# Side-chain swaps in a minibinder against formylmethanofuran dehydrogenase subunit B

The target was formylmethanofuran dehydrogenase subunit B from Rhodopirellula.

Target sequence: MSEPSRVVCPLCPLHCDDVVVNADGSVQANRCEIAESAGSLVNQVARTDKATLARIAADKQPIRVITSGVDLVAARQLVQWQSDGAIEVEIESDSSLQAIGTVTRRDGIVAATLSEVVTHADLVWLIGEVDPAWPRLEEKLRLESAVSSAADGKRQVKRWERWTADFAGRMHHAIEHLEATEPGSESQTRAKHFHESAYAAIVIGPGAFDAEEAEMTAAMVARITRRRNGSARCVCVTLDLAATLRSVHAWQTNESLASMVSDSETDSTPVIRLAGIGHRMSGDRSVDLQIGGCDPGAEHAKAFMPANPWTNSMVIRGDGSVTLPLQIPTALSVNSPTAIEQLQKVLPEQGRVI

Starting binder sequence: STKTVEVELARGNTFTLTIDDDDDDDDEDPDVTASFSNGDSVTVESSERDGDRILIRLNAKISGHSIPLEIFQDADDLGILEELLKEFFETLAN

Structure prediction before any mutation:
């Protein structure tokens, strides 16, 4: 007879600290589909492929491990295995998020934490699949609450499903040359609101940009952000599920971690996806083995091993603002292996001596 | 009551977190201190009671990194925290 447990969610980059786990494994997280699916992740059936597992066990080259993000304990283990020559670790992220992250680091544009946006932003632009990816983001940003920076006490909020590079260019032009922009156009209307804001936050979610032009579109967002900071405040916000892994790698190696390169069907090296969050999008690149998350099906992973999403560890929130303890809910009796424990079982033994 | 979490780290360093939560009045926050024995900096930014849980906000400066850390924990169930903090501080120091 166990009482409900309140824990930090391990699954998406929000890492919400108010998730309630009941003794029967059900999760109450204000109807967050990601968090409330956690119980079903551990109950999935493995899909075994003996040829695939034999290839992995026999491989003499470093095995490619791709991941969207992991907790601190798993990150330490991955970095150690890479240092030993057993694996090569790569970050798998959405092309829009990768592009905005690259541009932010390269061009030095102003980023912000969620708390800064909550406190200050009177204008919020949401671009991409923000709600499905981060189901409680709108709640955590308190978009419907009053904010003192707004002239009438209300935030101005606008959503787009996507920005093309052409649209980003038109927005940049409208912001630079408002009076020369066609009266009544969407870009003129939004540029007026942007110029009237005291603190604008541009939130970039998955799918915000077309993949083939993602860096160009992100560069235009960076120019818009930089231009506004000459007169007012403007920040760019995105959430990096890999924040913990990037930090641990940097702390222990002083090098940047590789981002996933194109899928090489001609490369004989096995590829393992270490999934921290369920992958529901079709079109995910195919791998030899997926460990954890939702089984993507045989077309996307030749083999699948379920993994326990709950672990005792630490994690850095996706906005980089804080490090949090993760705990296995005391209400649960959990014996299933974590994703990193499953990975250990399949890797070759040959690198240990090093 | 007073609870202490002591974390033994490399090179003789010890992290100590002391929580003094001996208040029968529900609207009083706990008194919290934190230190490293080797003189590395740690600051308690806030400590708050949230029902039967405590929220402690720290900023640790170790090996040139300034890391904000939040501990949201039942004050009577601190055992796992020692292990987690050991893993974290040793990772950061490496």
């Amino acid at each position: 007879m166990s009482e409900p447990s309140r824990v930090v969610c391990p699954l998406c980059p929000l890492h919400c600290d108010d998730v309630v786990v009941n003794a029967d494994g059900s999760v109450q997280a204000n109807r967050c589909e990601i968090a409330e699916s956690a119980g079903s992740l551990v109950n999935q059936v493995a899909r075994t492929d003996k040829a695939t597992l034999a290839r992995i066990a026999a491989d003499k080259q470093p095995i490619r491990v791709i991941t969207s993000g992991v907790d601190l304990v798993a990150a330490r283990q991955l970095v150690q295995w890479q240092s030993d020559g057993a694996i090569e670790v790569e970050i798998e992220s959405d092309s829009s998020l990768q592009a905005i992250g690259t541009v932010t680091r390269r061009d030095g544009i102003v980023a912000a934490t969620l708390s800064e946006v909550v406190t200050h932003a009177d204008l919020v632009w949401l671009i991409g699949e923000v709600d499905p990816a981060w189901p409680r983001l709108e709640e955590k940003l308190r978009l419907e609450s009053a904010v003192s920076s707004a002239a009438d006490g209300k935030r101005q909020v606008k959503r787009w499903e996507r920005w093309t590079a052409d649209f980003a260019g038109r927005m940049h032009h409208a912001i630079e040359h408002l009076e020369a922009t066609e009266p009544g156009s969407e870009s003129q209307t939004r540029a007026k609101h942007f110029h009237e804001s005291a603190y604008a936050a541009i939130v970039i979610g998955p799918g915000a940009f077309d993949a083939e032009e993602a860096e160009m579109t992100a560069a235009m967002v960076a120019r818009i952000t930089r231009r506004r900071n000459g007169s007012a405040r403007c920040v760019c916000v995105t959430l990096d599920l890999a924040a913990t892994l990037r930090s641990v790698h940097a702390w222990q190696t002083n090098e940047s971690l590789a981002s996933m390169v194109s899928d090489s069907e001609t490369d004989s090296t096995p590829v393992i996806r270490l999934a921290g969050i369920g992958h529901r999008m079709s079109g995910d690149r195919s791998v030899d083995l997926q460990i954890g998350g939702c089984d993507p099906g045989a077309e996307h992973a030749k083999a699948f091993m379920p993994a326990n999403p709950w672990t005792n560890s630490m994690v850095i929130r996706g906005d980089g603002s804080v490090t949090l303890p993760l705990q296995i809910p005391t209400a649960l009796s959990v014996n299933s292996p974590t994703a990193i424990e499953q990975l250990q079982k399949v890797l070759p033994e040959q690198g240990r001596v090093i | 009551s007073t609870k202490t979490v002591e974390v033994e780290l490399a090179r003789g360093n010890t992290f100590t977190l002391t929580i003094d939560d001996d208040d029968d009045d529900d609207d009083e926050d706990p008194d919290v201190t934190a230190s490293f024995s080797n003189g590395d900096s740690v600051t308690v930014e806030s400590s708050e009671r949230d029902g039967d849980r405590i929220l402690i906000r720290l900023n640790a400066k170790i090996s040139g990194h300034s890391i904000p850390l939040e501990i949201f924990q039942d004050a009577d169930d601190l055992g796992i925290l020692e292990e987690l903090l050991k893993e974290f501080f040793e990772t950061l120091a490496n």

Every structure and binding effect described here was predicted by computation, not measured.

## Candidate 1: position 91

Glutamate in place of the binder's Thr91 was computed to be highly unfavorable. From the binder's helix, threonine had hydrogen-bonded to the target's Arg76 and nestled against Val248, Trp251 and Gln252. The variant could not be placed reliably, perhaps because a longer, charged side chain fitted poorly in this partly nonpolar site.

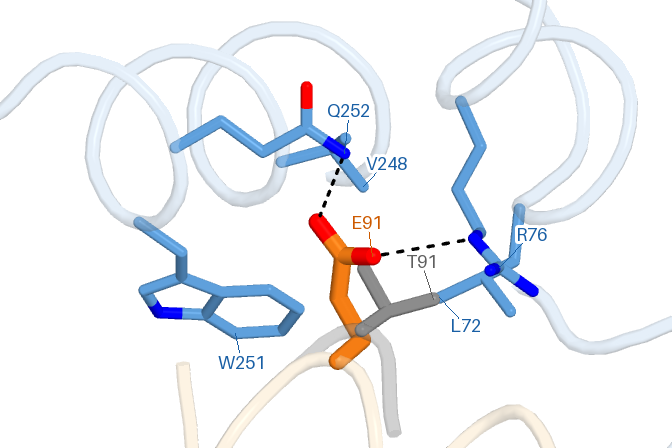
Glutamate (orange) in place of Thr91 (gray), with the target's Arg76, Val248, Trp251 and Gln252 (blue). Here and below, any dashes link polar atoms that lie close in one sampled model; only those that persist from model to model count as bonds in the text.

## Candidate 2: position 88

Tyrosine in place of Phe88 was computed to be roughly neutral. This helix residue had touched the target's Leu72, Trp251, Met314 and Thr323. Tyrosine lost Leu72 and Trp251 but hydrogen-bonded to Thr323, and small gains appeared elsewhere. Gains and losses seemingly balanced, and the parent sequence was kept.

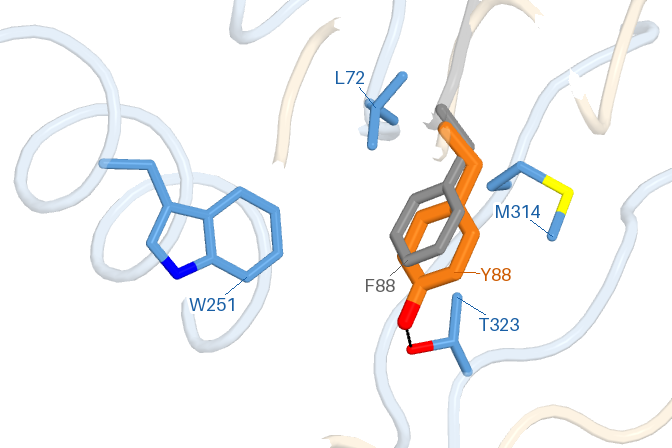
Tyrosine in place of Phe88, with the target's Leu72, Trp251, Met314 and Thr323.

## Candidate 3: positions 84, 91 and 92

With tyrosine in place of Leu84, serine in place of Thr91 and tyrosine in place of Leu92, this candidate was expected to be a much weaker binder. Leu84 had covered the target's Asn312, Ser313 and Met314, while Thr91 and Leu92 met its Trp251. No dependable complex emerged. Bulky rings or the loss of threonine's methyl group could have disturbed the fit.

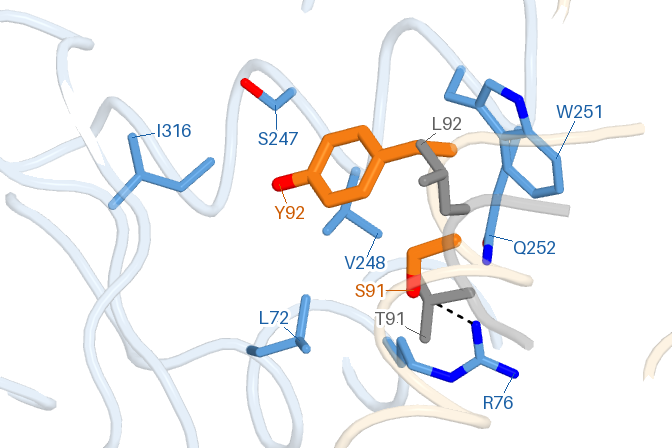
Serine in place of Thr91 and tyrosine in place of Leu92, near the target's Arg76, Val248 and Trp251.

## Candidate 4: positions 71, 88 and 92

Leucine in place of Ile71, arginine in place of Phe88 and glutamine in place of Leu92 were together computed to be very unfavorable. Ile71 had only grazed the target's Pro325, but the other swaps put polar groups where nonpolar ones had met its Trp251. That may explain why the binding arrangement became uncertain.

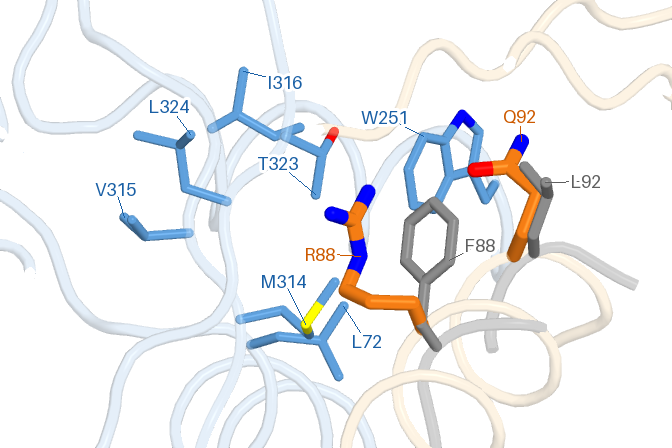
Arginine in place of Phe88 and glutamine in place of Leu92, overlaid on the parent complex near the target's Trp251 and Met314.

## Candidate 5: position 88

Arginine in place of Phe88, this time alone, was expected to give a far weaker binder, again without a trustworthy placement. This swap was therefore enough to cause a loss like the previous candidate's. Burying a charge among the target's Leu72, Trp251 and Met314 probably cost too much, since charged groups prefer water.

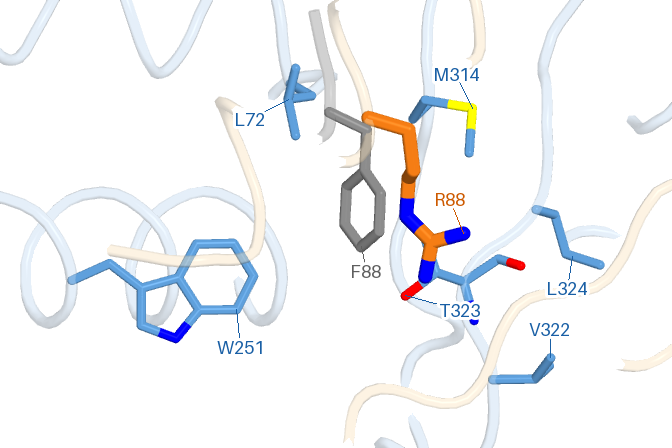
Arginine in place of Phe88, overlaid on the parent complex beside the target's Leu72, Trp251 and Met314.

## Candidate 6: positions 69, 71 and 92

Combining asparagine in place of Leu69, threonine in place of Ile71 and phenylalanine in place of Leu92 was computed to be strongly unfavorable. Leu69 had rested against the target's Thr323, and Leu92 against its Trp251. The complex became poorly defined. Making the binder's strand more polar at 69 and 71 may have unsettled it, though the new ring could also have contributed.

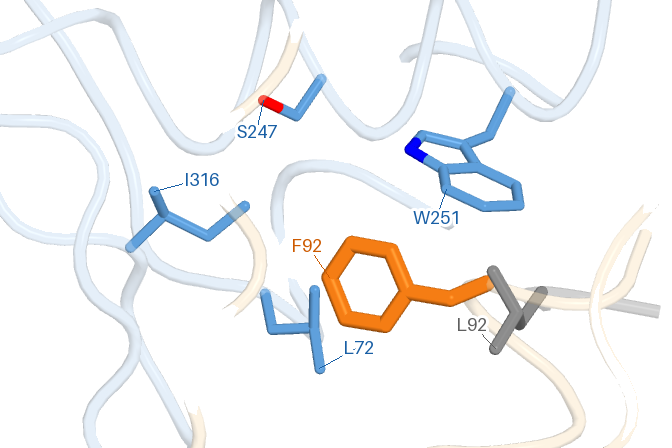
Phenylalanine in place of Leu92, with the target's Leu72, Ser247, Trp251 and Ile316.

## Candidate 7: position 88

Aspartate in place of Phe88 was expected to make a much weaker binder. The ring's contacts around the target's Trp251 and Met314 gave way to an unresolved arrangement. With both charges faring badly and tyrosine tolerated, the site appeared to need a largely nonpolar occupant.

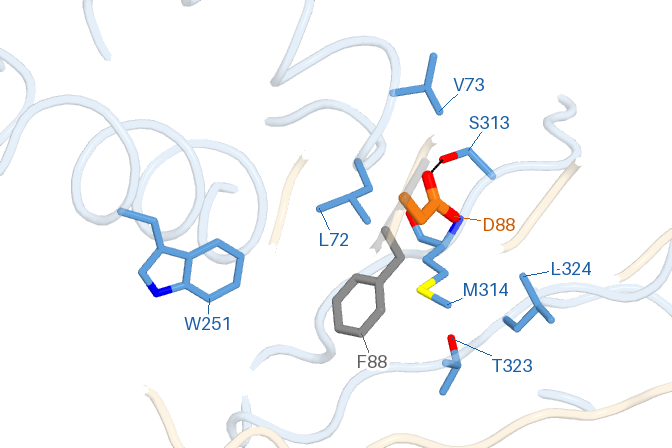
Aspartate in place of Phe88, with the target's Leu72, Trp251, Met314 and Thr323.

## Candidate 8: position 70

Glycine in place of Glu70 was computed to be severely unfavorable and left the binder's position in doubt. This strand residue had lain against the target's Val322 and Leu324 and hydrogen-bonded to Thr323, backbone to backbone. Glycine relieved a possible repulsion from the target's Asp17, but losing the side chain and loosening the strand presumably mattered more.

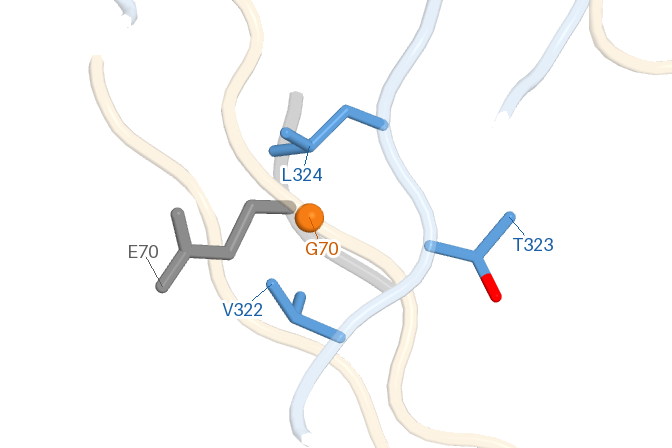
Glycine in place of Glu70, overlaid on the parent complex beside the target's Val322, Thr323 and Leu324.

## Candidate 9: position 92

The candidate with aspartate in place of Leu92 was expected to be a far weaker binder. Leucine, in the loop just past the helix, had leaned on the target's Trp251. No credible complex formed with aspartate, whose short, charged side chain was probably poor cover for an aromatic ring.

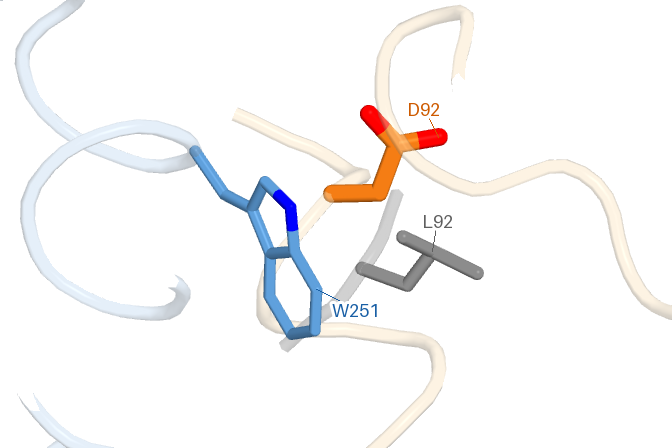
Aspartate in place of Leu92, beside the target's Trp251.

## Candidate 10: positions 70, 80 and 91

Tyrosine in place of Glu70, asparagine in place of Ile80 and leucine in place of Thr91 were jointly computed to be highly unfavorable. The original residues had met the target's Val322 and Leu324, its Asn312, and its Arg76, respectively. Leucine lacked threonine's hydrogen-bonding hydroxyl, but with no reliable structure and simultaneous swaps, the cause remained open.

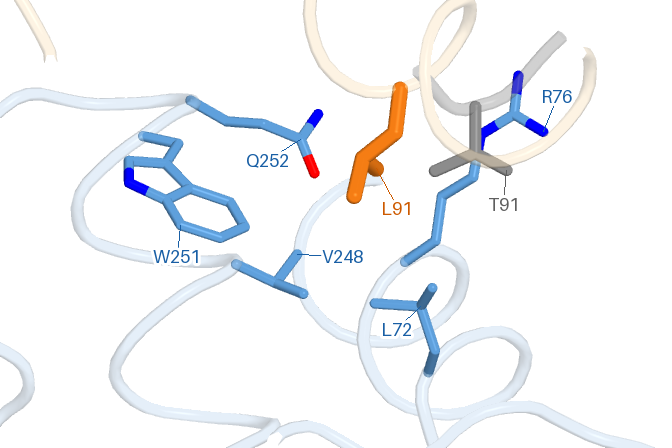
Leucine in place of Thr91, with the target's Arg76, Val248, Trp251 and Gln252.

## Candidate 11: positions 68, 69 and 70

Glutamate in place of Pro68, glycine in place of Leu69 and tryptophan in place of Glu70 were expected to yield a much weaker binder. This stretch had paired with the target's strand at Thr323, through backbone hydrogen bonds from Pro68 and Glu70. The variant had no convincing placement, possibly because the swaps changed the strand's shape and flexibility.

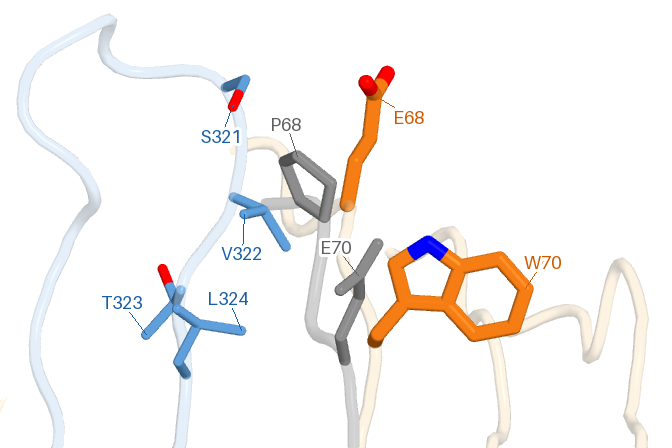
Glutamate in place of Pro68 and tryptophan in place of Glu70, overlaid on the parent complex along the target's Ser321 to Leu324.

## Candidate 12: positions 72, 84 and 94

Histidine in place of Phe72, alanine in place of Leu84 and histidine in place of Asn94 were computed to be unfavorable as a set. His72 traded contact with the target's Arg6 for a hydrogen bond to its Asp17. Ala84 kept the target's Met314 and reached Leu324 but lost Asn312 and Ser313, while position 94 stayed peripheral.

The binder shifted, losing Pro68's backbone bond and the bonds from its Asp50 and Arg53 to the target's Arg6. New contacts, including a salt bridge from Glu70 to the target's Arg317, apparently did not compensate.

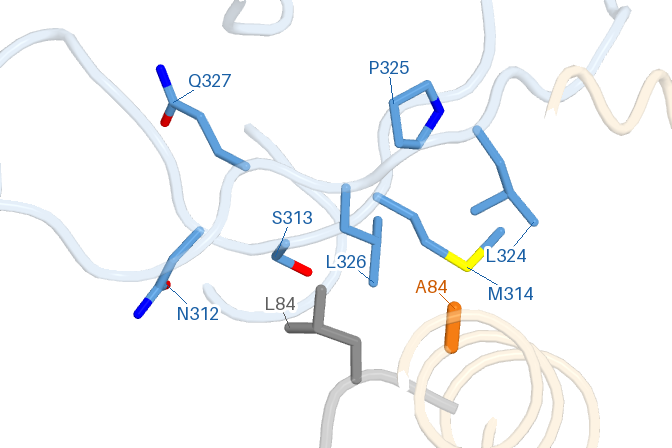
Alanine in place of Leu84, with the target's Asn312, Ser313, Met314 and Leu324.

## Candidate 13: position 74

Glutamate in place of Asp74 was expected to produce a stronger binder. Neither residue touched the target steadily, so the contacts did not explain the gain. Glutamate generally suits strands better than aspartate and might have steadied this one. This candidate became the parent sequence.

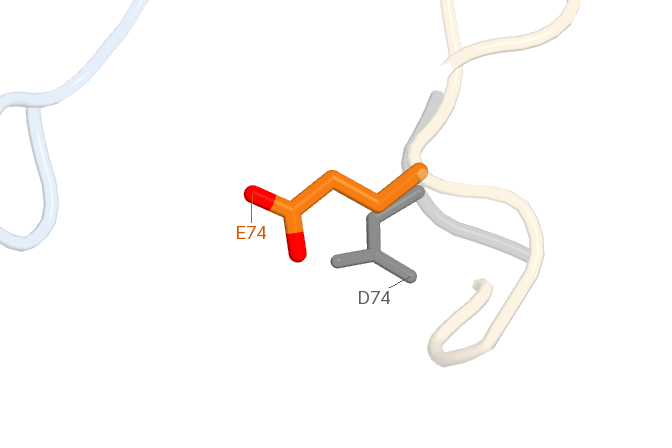
Glutamate in place of Asp74, with no target residue close enough to be drawn.

## Candidate 14: position 72

Tyrosine in place of Phe72 was computed to be very unfavorable. In the new parent sequence, phenylalanine lay against the target's Asp17, whereas tyrosine touched and hydrogen-bonded to its Arg6. These contacts did not account for so large a loss, and an added hydrogen bond evidently did not guarantee a gain.

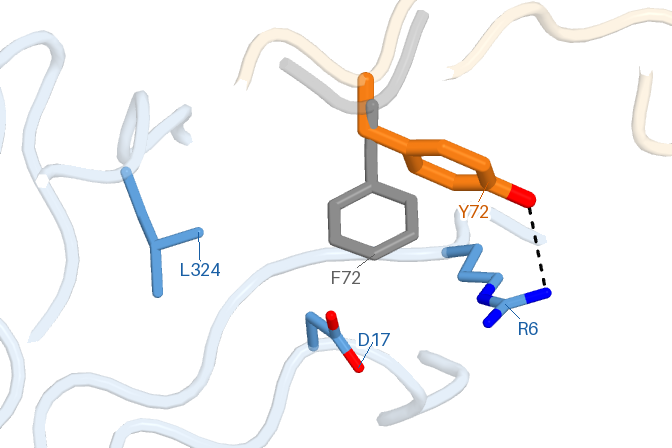
Tyrosine in place of Phe72, with the target's Arg6, Asp17 and Leu324.

## Candidate 15: position 69

With tryptophan in place of Leu69, the design was expected to be a far weaker binder. Leucine had sat against the target's Thr323, where the strands paired. The variant could not be positioned with confidence, suggesting that the large ring crowded this junction.

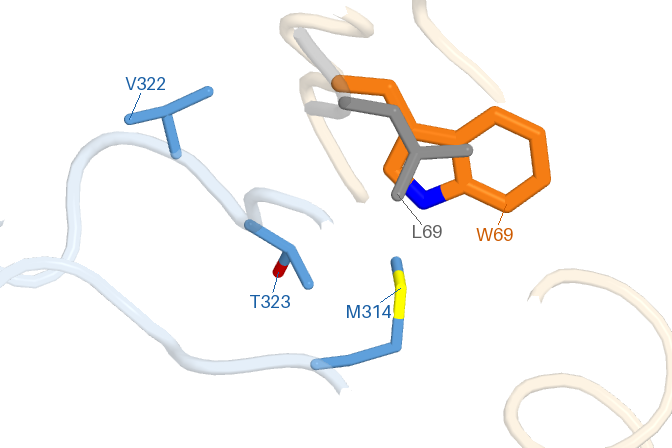
Tryptophan in place of Leu69, overlaid on the parent complex near the target's Met314, Val322 and Thr323.

## Candidate 16: positions 8, 88 and 93

Proline in place of Glu8, leucine in place of Phe88 and proline in place of Ala93 were together computed to be favorable. Position 8 made no lasting target contact before or after. Leu88 lost the target's Leu72 but kept Trp251, Met314 and Thr323, and Pro93 newly reached Trp251.

The binder's Ile67 and Leu85 also gained contacts, with the target's Trp251 and Met314 respectively. Fuller nonpolar coverage may explain the gain, though no swap was tested alone. All three were carried forward.

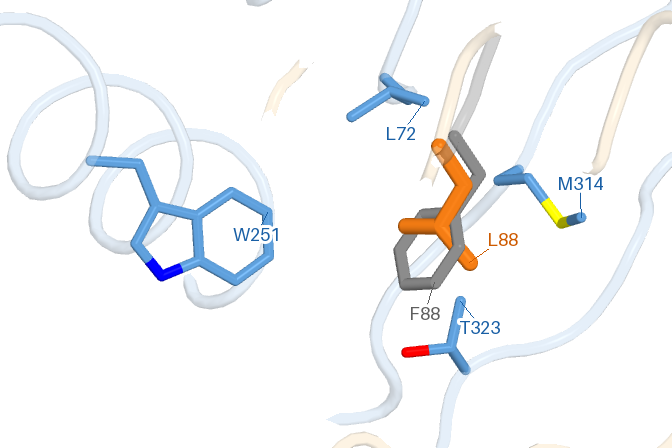
Leucine in place of Phe88, with the target's Leu72, Trp251, Met314 and Thr323.

## The resulting design

The best design was candidate 16, carrying Pro8, Glu74, Leu88 and Pro93. It had a confidently modelled interface and was expected to be a much stronger binder than the starting design.

Final binder sequence: STKTVEVPLARGNTFTLTIDDDDDDDDEDPDVTASFSNGDSVTVESSERDGDRILIRLNAKISGHSIPLEIFQEADDLGILEELLKELFETLPN

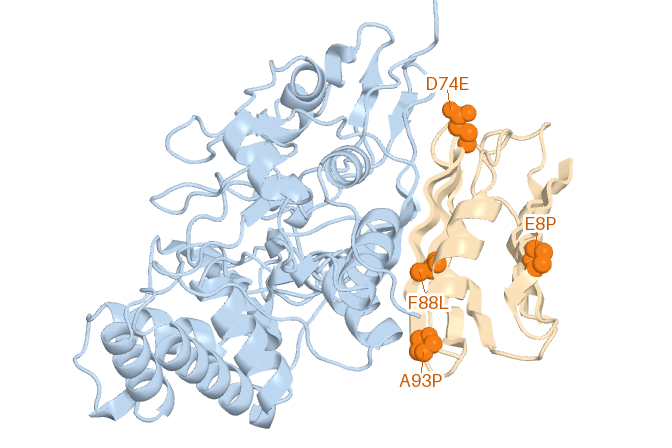
The final complex, with the target in pale blue, the binder in pale orange and side chains that differ from the start as orange spheres.

## What this target wants from a binder

The predictions favored a binder strand paired with the target's backbone at Thr323, through Pro68 and Glu70. Leucine suited position 69, and glutamate at 70 covered the target's Val322 and Leu324 while forming a salt bridge with its Arg317. Phenylalanine was preferred at 72 and glutamate at 74, the latter without direct contact.

They also favored nonpolar cover for the target's Trp251 and Met314, supplied by the binder's Ile67, Leu84, Leu85, Leu88, Leu92 and Pro93. Position 88 accepted phenylalanine, tyrosine or, alongside other swaps, leucine. At the patch's edge, the binder's Glu87 formed a salt bridge with the target's Arg76, and its compact Thr91 hydrogen-bonded to that same arginine.

The clearest things to avoid, each computed to be very unfavorable alone, were either charge at 88, glutamate at 91, aspartate at 92, tryptophan at 69, glycine at 70 and tyrosine at 72.